# Shaping a minibinder for RuvA, swap by swap

The target is the Holliday junction branch migration complex subunit RuvA from Alphaproteobacteria.

Target sequence: MIGKLKGSIDQIIGNRLIIDINGIGYEVLCPERSIKLLEEKQSIIVYVDTIFRDETINLYGFLSIEERQIFRTLQTVQSVGSKLAMTILGFYSIKELESFIGNADEKSICAIPGVGTKVAKRIIVELKDKYSKQIDSFNEILSAKRNNIISALTNLGYSRTEALNLIDQIKDNIDEKTEIEELIKLALKRSNK

Starting binder: SENAVEILARVLRTLDAEELEQVFRQMERRLNSGRPSPELVAFMRELRETSPDLIERVERRRQ

Backbone model:
């Protein structure tokens, strides 16, 4: 089983890459969103899933381990095969997919080519619990950090409106990993005009 | 609110001299407004009592 390929892109043909590794060209099918970021002769690491079907070996390639895991998870849903799973990953980012499934956003899932109402409902029903719990915990952590930043800024004399504006300016830095002290420091630096 | 003053004191200690002065200038501007917030007044009082080193750093730079 091939799990990862590290090499250079020899050729891009539609959604397929030929990755050269010391003179061996591996043909890998990738999501459309991933292909649009790539150029020939570029060095690349691709995480691979090897699928045997109808006497054919297919290599499916992803730019992150997380993306490969979503590809596997989508195929646990009845009527979602590898082709449709690749279409789904070509249409939305990982975070968008997790949000739409976790929030039961059927409309957004139906927008995906090849995903009708029945398949969209099945994806949501079968995967909602998997992603709802993660999303809720993630949002609770971010909400707590946001509230702590607001509280710190108001102790320095910022109005609530000023604090919210500063939080909006640093929102891309607010994540699970960034310590509250670093976020407050960043907000204070942004306040300097 | 819980631990906010302690977190702020730690953050202020990590700032360089220019950054720390800018923060103090903003706090002083708000203190000298017609209606300074009670939270800011209380924070400055506690800061002078528990972290006089921060006040001294700013005053030394301002000479």
């Amino acid at each position: 089983m091939i799990g990862k390929l590290k090499g250079s892109i020899d050729q891009i043909i539609g959604n397929r890459l030929i990755i050269d590794i010391n003179g061996i060209g591996y043909e890998v099918l990738c999501p459309e969103r991933s292909i649009k970021l790539l150029e020939e002769k570029q060095s690349i690491i691709v995480y691979v899933d090897t699928i045997f079907r109808d006497e054919t070996i297919n290599l499916y390639g992803f730019l992150s381990i997380e993306e490969r895991q979503i590809f596997r998870t989508l195929q646990t849903v009845q009527s979602v095969g590898s082709k449709l799973a690749m279409t789904i990953l070509g249409f939305y980012s990982i975070k968008e997919l997790e949000s739409f499934i976790g929030n039961a956003d059927e409309k957004s899932i139906c927008a995906i080519p090849g995903v009708g109402t029945k398949v969209a409902k099945r994806i949501i029903v079968e995967l909602k619990d998997k992603y709802s719990k993660q999303i809720d915990s993630f949002n609770e952590i971010l909400s707590a950090k946001r509230n702590n930043i607001i509280s710190a800024l108001t102790n320095l004399g910022y109005s609530r409106t000023e604090a919210l504006n500063l939080i909006d300016q640093i929102k891309d830095n607010i994540d699970e990993k960034t310590e509250i002290e670093e976020l407050i420091k960043l907000a204070l630096k942004r306040s300097n005009k | 609110s819980e631990n906010a003053v302690e977190i702020l004191a730690r953050v202020l200690r990590t700032l360089d001299a220019e950054e720390l002065e800018q923060v103090f200038r903003q706090m002083e501007r708000r203190l000298n407004s017609g209606r300074p917030s009670p939270e800011l007044v209380a924070f400055m009082r506690e800061l002078r009592e528990t972290s006089p080193d921060l006040i001294e750093r700013v005053e030394r730079r301002r000479q």

Every structure and outcome here is a computed view of the interface, not a laboratory measurement.

## Round 1: R10→L/Q26→R

Relative to the starting binder, our first template, is R10→L/Q26→R predicted to bind more tightly or more loosely? More loosely, so the template stays.

Binder R10 forms a salt bridge with target E181, which leucine cannot do. Binder Q26 hydrogen-bonds to target Y158, S191 and N192, an arrangement the longer arginine may not reproduce. Either loss could matter, but the variant cannot be placed reliably on the target.

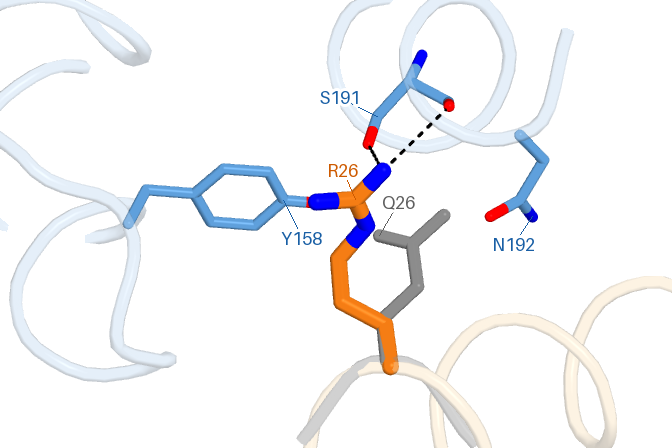
Q26→R beside target Y158, S191 and N192, with the old side chain gray, the new one orange and target residues blue. Here and below, any dashes link polar atoms that lie close in one sampled model; some don't hold up in repeat predictions, and the text doesn't count them.

## Round 2: I7→R/L8→G/L15→Y

Is I7→R/L8→G/L15→Y expected to bind better than the template, worse, or the same? Far worse, and the swaps are dropped.

In the template, I7 grazes target E181 and I184, L8 rests against A152 and L156, and L15 meets K185. Glycine removes a hydrophobic side chain and tends to weaken helices, making it a plausible culprit. With no dependable model of the complex, the other swaps remain suspects too.

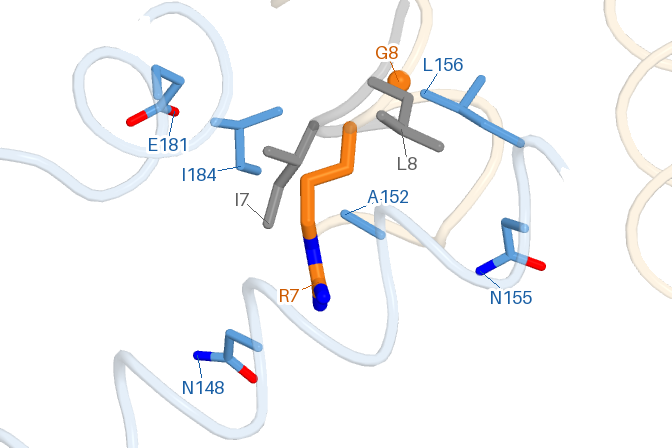
I7→R/L8→G laid onto the template's pose, near target A152, L156, E181 and I184.

## Round 3: V11→Q/T14→S

V11→Q/T14→S: keep or toss? Toss; predicted binding worsens sharply.

V11, on the binder's first helix, nestles among target E181, I184 and K185, while binder T14 hydrogen-bonds to K185 through its backbone. The variant finds no convincing placement. Glutamine probably fits poorly where a compact hydrophobic residue sits, although this round alone cannot separate it from the serine.

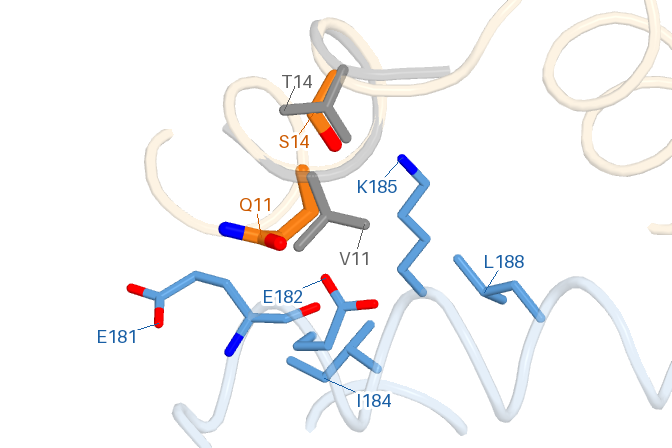
V11→Q/T14→S with target E181, I184, K185 and their neighbors.

## Round 4: L8→F/M27→Q

What does L8→F/M27→Q do to binding strength? Computed strength falls greatly, and the template stands.

Binder L8 and M27 converge on target L156 from the first and second helices. Phenylalanine is hydrophobic but bulkier than leucine, and glutamine is more polar than methionine. Crowding or poorer cover for L156 could explain the loss, though the variant's position is too uncertain to tell.

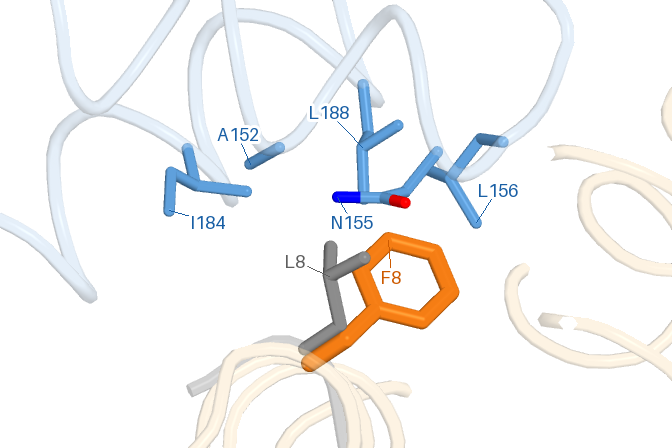
L8→F superposed on the template's pose, among target A152, N155, L156, I184 and L188.

## Round 5: E19→F/L40→V

Does E19→F/L40→V compromise recognition of the target? No, predicted recognition is about the same, and the template is retained.

Binder position 19 trades its salt bridge with target K189 for packing against L188, K189 and N192. On the binder's third helix, the shorter V40 still reaches target G157 but loses L156. A gain may offset a loss, or both positions may simply be tolerant.

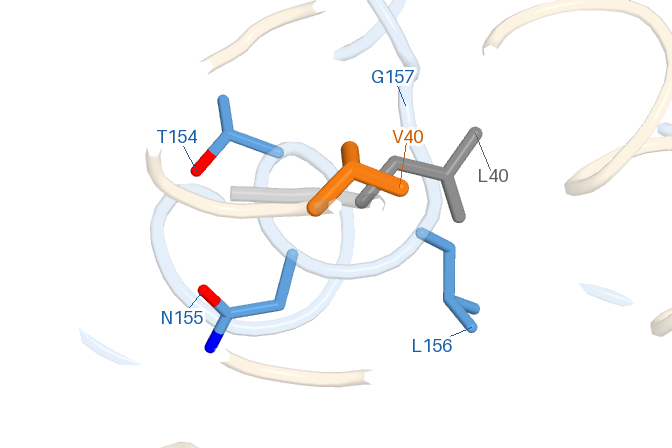
L40→V beside target T154, N155, L156 and G157.

## Round 6: E6→R/T14→S/P52→G

Is E6→R/T14→S/P52→G a tighter or a looser binder than the template? Neither; modelled affinity roughly matches, and the swaps are left behind.

Binder positions 6 and 52 make no lasting contact before or after. S14 only brushes target K185, losing the backbone hydrogen bond at no evident cost. That tolerance suggests V11→Q is the main problem in round 3.

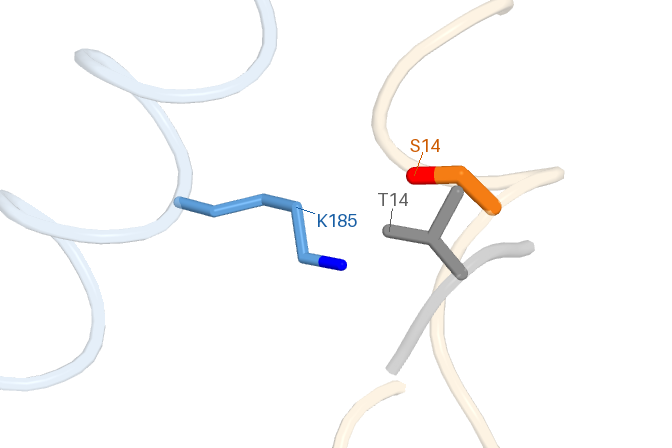
T14→S next to target K185.

## Round 7: A4→M/Q22→A

Does A4→M/Q22→A bind better, worse, or the same? Better, by prediction, and it becomes the template.

Binder A4 scarcely reaches target S151 and N155, whereas methionine lies against both and against A152. Binder position 22 keeps its contact with target N192 even as alanine. The long, flexible methionine plausibly helps by filling unused space, but neither swap is tested alone.

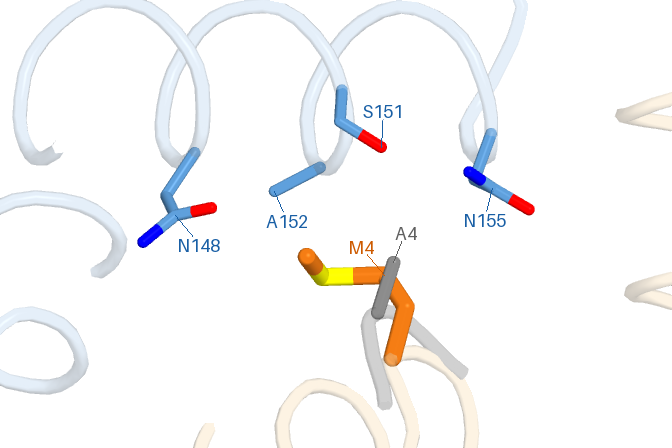
A4→M with target N148, S151, A152 and N155.

## Round 8: L8→G/F43→T

Should we keep or toss L8→G/F43→T? Toss; binding is predicted to worsen.

Glycine gives up binder L8's hold on target A152 and L156. Binder T43 also leaves L156, instead touching target N155 and hydrogen-bonding to its backbone. The new polar contact apparently cannot repay the loss of hydrophobic packing.

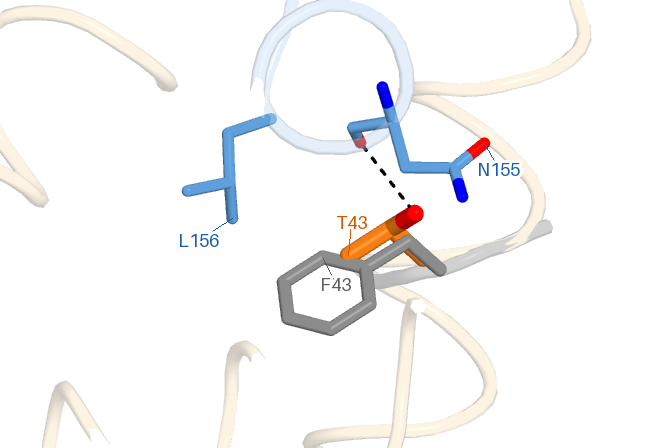
F43→T beside target N155 and L156.

## Round 9: L8→Q/L15→Y

How does L8→Q/L15→Y affect binding strength? Predicted strength decreases, so neither swap is carried forward.

Binder Q8 hydrogen-bonds to target N155 and the backbone of A152, but no longer contacts L156. Binder Y15 meets target K185 as leucine does, while neighboring T14 loses its backbone bond to that lysine. Burying an amide means stripping away its water, which may be why the added hydrogen bonds fail to replace leucine.

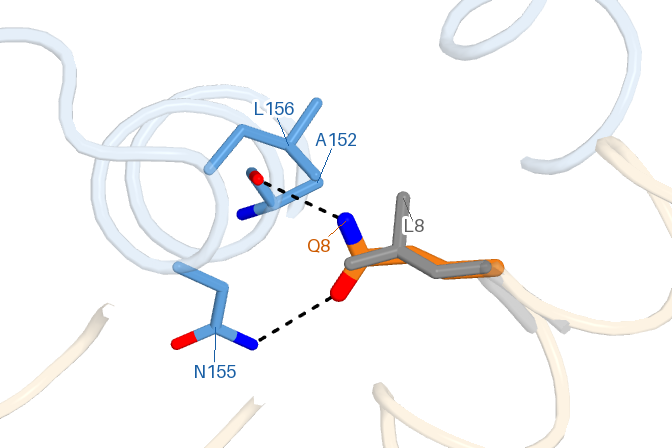
L8→Q near target A152, N155 and L156, with the old binder laid onto the new pose.

## Round 10: Q26→H/L40→H

Does Q26→H/L40→H compromise recognition? No, computed recognition improves, and this is the new template.

Binder H40 preserves leucine's contacts with target L156 and G157 while hydrogen-bonding to the backbone of N155 and G157. Binder Q26, by now only skimming target N192, gives way to a histidine resting on Y158. Binder E39 also gains a hydrogen bond to target T154. A ring that can both pack and hydrogen-bond seems suited to this helix end and loop, though the swaps share the credit.

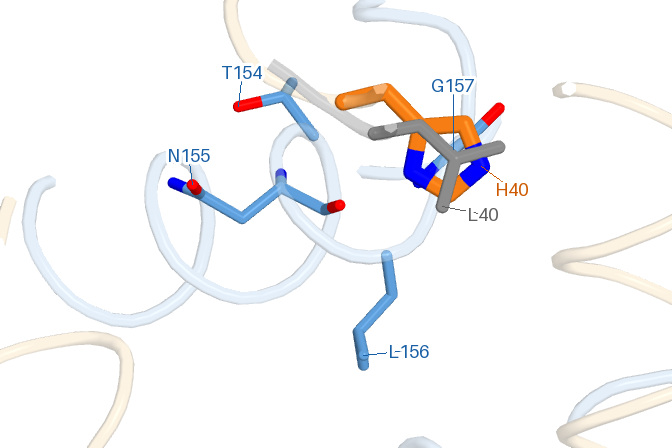
L40→H with target T154, N155, L156 and G157.

## Round 11: L8→I/V23→Y

Relative to the template, is L8→I/V23→Y tighter or looser? Much looser in the prediction, so it is discarded.

Binder I8 still touches target A152 and L156 but misses I184, which L8 reaches in this template. Binder Y23 stays against target L188, while T14 lets go of K185. Isoleucine's branching near the backbone or tyrosine's bulk may disturb the fit, but these modest contact changes do not fully explain so large a drop.

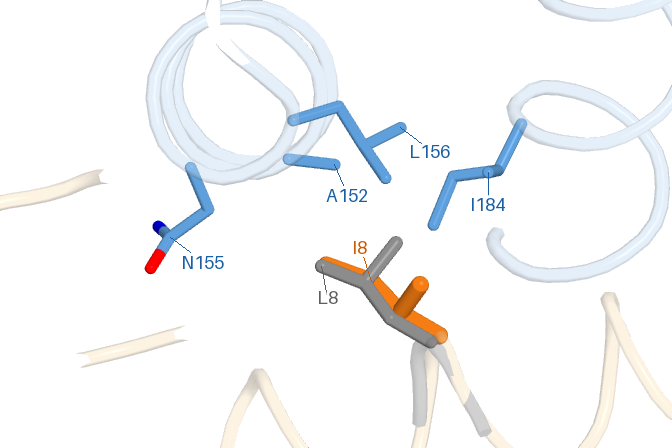
L8→I among target A152, N155, L156 and I184.

## Round 12: S37→P/H40→T

Is S37→P/H40→T better, worse, or the same for binding? About the same, as modelled, and the template is unchanged.

Proline removes only a faint contact between the binder's loop and target T154. Binder T40 loses target L156 but hydrogen-bonds to the backbone of T154, N155 and G157. A small hydroxyl-bearing residue appears able to serve this exposed backbone much as histidine does.

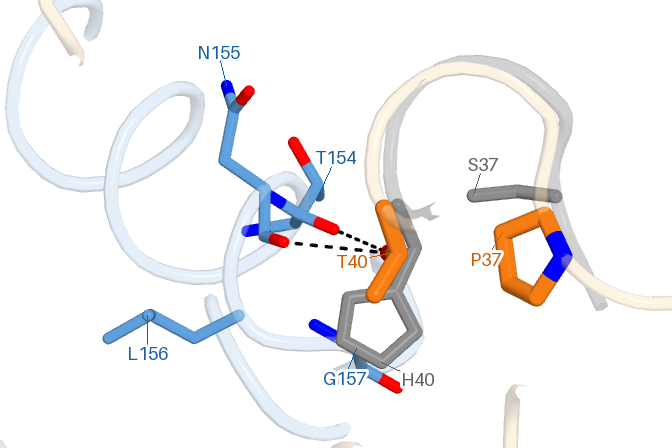
S37→P/H40→T alongside target T154, N155, L156 and G157.

## Round 13: V5→H/E19→L/M44→W

V5→H/E19→L/M44→W: keep or toss? Keep; predicted binding improves, and all three swaps enter the template.

Binder H5 hydrogen-bonds to target N155, where valine makes no stable contact. Binder L19 gives up the salt bridge to target K189 but lies against K189 and N192; a lysine's long carbon chain can be a packing surface too. Binder position 44 stays off the target, so any contribution from tryptophan is presumably indirect. The individual effects cannot be separated.

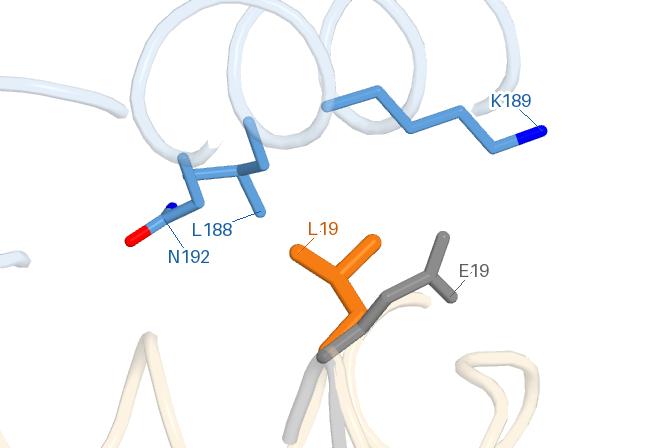
E19→L beside target L188, K189 and N192.

## Round 14: I7→R/R10→K/H40→R

What is the impact of I7→R/R10→K/H40→R on binding strength? Expected strength drops steeply, and the template holds.

The salt bridge to target E181 passes to binder R7, while K10 disengages. Binder R40 touches only target G157, losing histidine's backbone hydrogen bonds and its contacts with N155 and L156. Binder H5 and E39 also lose bonds to target N155 and T154, respectively. The relocated salt bridge seemingly cannot compensate for a weakened network around N155.

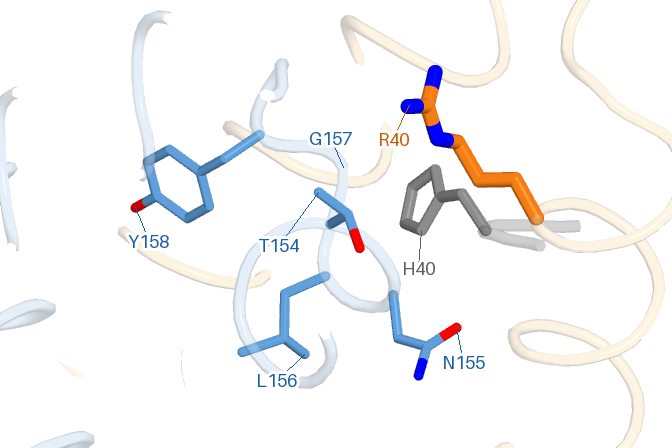
H40→R with target residues T154 through Y158.

## Round 15: I7→V/F43→W

Does I7→V/F43→W compromise recognition? Yes, predicted recognition suffers badly, and the swaps are rejected.

Binder position 7 only grazes target E181 and I184 either way. Binder W43 keeps target L156 but loses N155, and the bonds from H5 to N155 and from E39 to T154 disappear again. The larger ring may push this region out of register, although valine cannot be cleared.

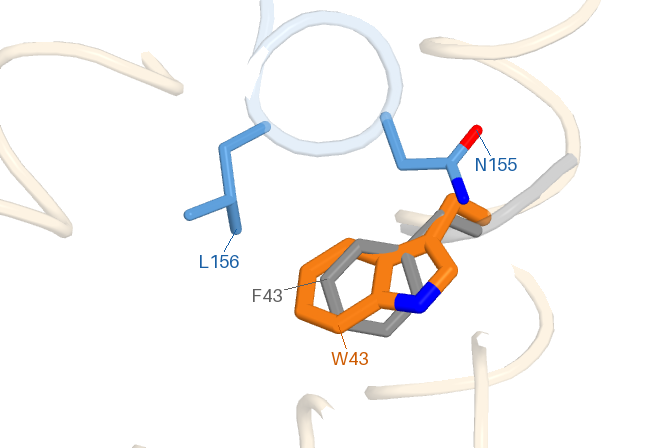
F43→W next to target N155 and L156.

## Round 16: V23→T/H40→L

Compared with the template, does V23→T/H40→L bind more tightly or more loosely? Neither; computed affinity is similar, so the template remains.

Binder T23, close to valine in shape, maintains contact with target L188. Binder L40 covers target L156 and G157 without histidine's hydrogen bonds, and E39 loses its bonds too. Meanwhile, binder H26 gains a bond to the backbone of target G157, which may compensate.

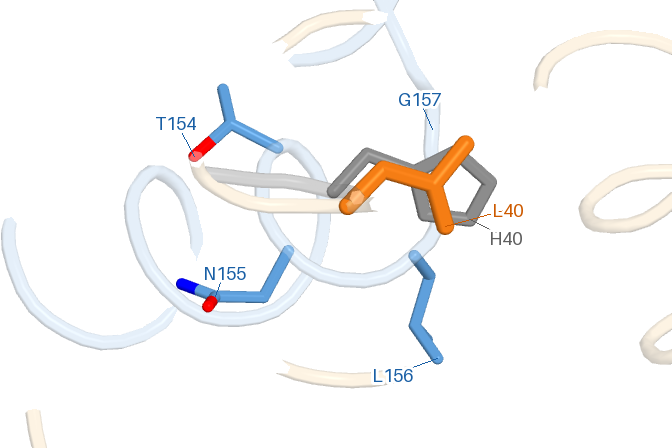
H40→L near target T154, N155, L156 and G157.

## Round 17: M4→R/V23→L

Is M4→R/V23→L better, worse, or the same for binding? Worse, according to the prediction, and it is set aside.

Binder R4 hydrogen-bonds to target N148 and touches S151 and A152, while L23 still meets target L188. However, binder H5, V11 and A22 lose contacts with target N155, I184 and N192, respectively. Such scattered losses suggest that a larger side chain at either site shifts how the helices sit.

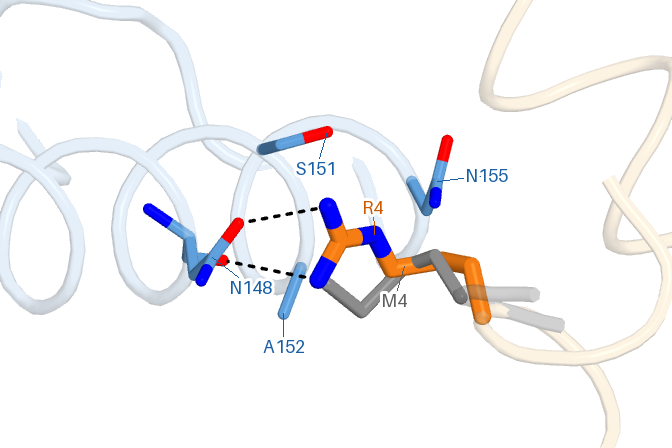
M4→R among target N148, S151, A152 and N155.

## Round 18: D16→T/H40→L/R61→I

D16→T/H40→L/R61→I: keep or toss? Either would do; predicted binding is essentially unaffected, and the template stays.

Binder positions 16 and 61 have no persistent target contact in either form. L40 again retains target L156 and G157 while giving up the backbone hydrogen bonds, and binder V23 gains contact with L156. Histidine at 40 therefore looks dispensable here, a caution against crediting it alone for round 10.

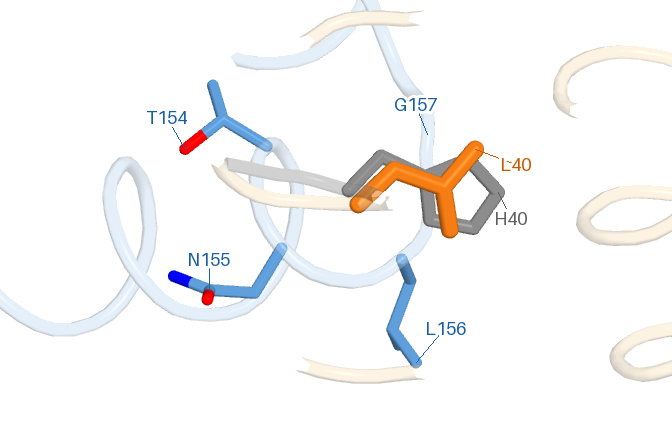
H40→L shown against target residues T154 through G157.

## The resulting design

The best design overall is the template from round 13, carrying A4→M/V5→H/E19→L/Q22→A/Q26→H/L40→H/M44→W. It is predicted to bind far better than the start, and its interface is modelled with confidence.

Final binder: SENMHEILARVLRTLDAELLEAVFRHMERRLNSGRPSPEHVAFWRELRETSPDLIERVERRRQ

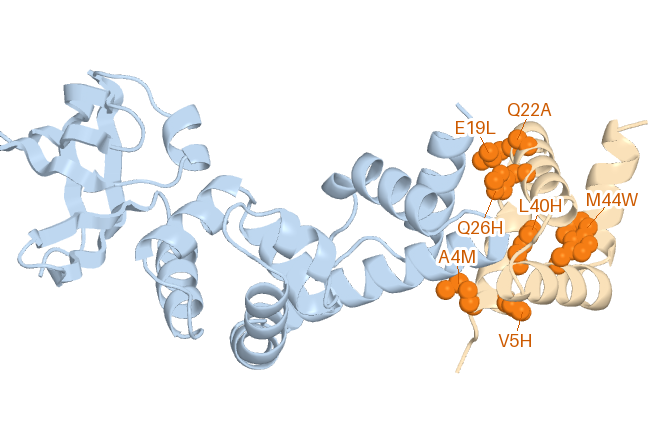
The whole final complex, with the target pale blue, the binder pale orange and side chains that differ from the start as orange spheres.

## What RuvA wants from a binder

The predictions favor a closely fitted hydrophobic center. Binder L8, M27 and F43 surround target L156, V11 meets I184, and V23 meets L188. Leucine at 8 has the most support: every variant replacing it fares worse, though each carries other swaps. Compact side chains appear best at 11 and 23, with threonine tolerated at the latter.

Around that center, the favored designs pair packing with polar contacts. Binder M4 covers target N148 and A152, H5 and E39 hydrogen-bond to N155, and H26 rests on Y158. Binder R10 and R30 form salt bridges with target E181 and E162. There is more freedom at binder position 19, which accepts glutamate, phenylalanine or leucine, and at 40, which accepts histidine, threonine, leucine or valine.

The predictions disfavor variants with glutamine at binder positions 8, 11 or 27, extra bulk at 8, 23 or 43, or arginine at 4, 7, 26 or 40, although these swaps are only seen in combination. They also weigh against trading hydrophobic cover of target L156 at positions 8 and 43 for new hydrogen bonds.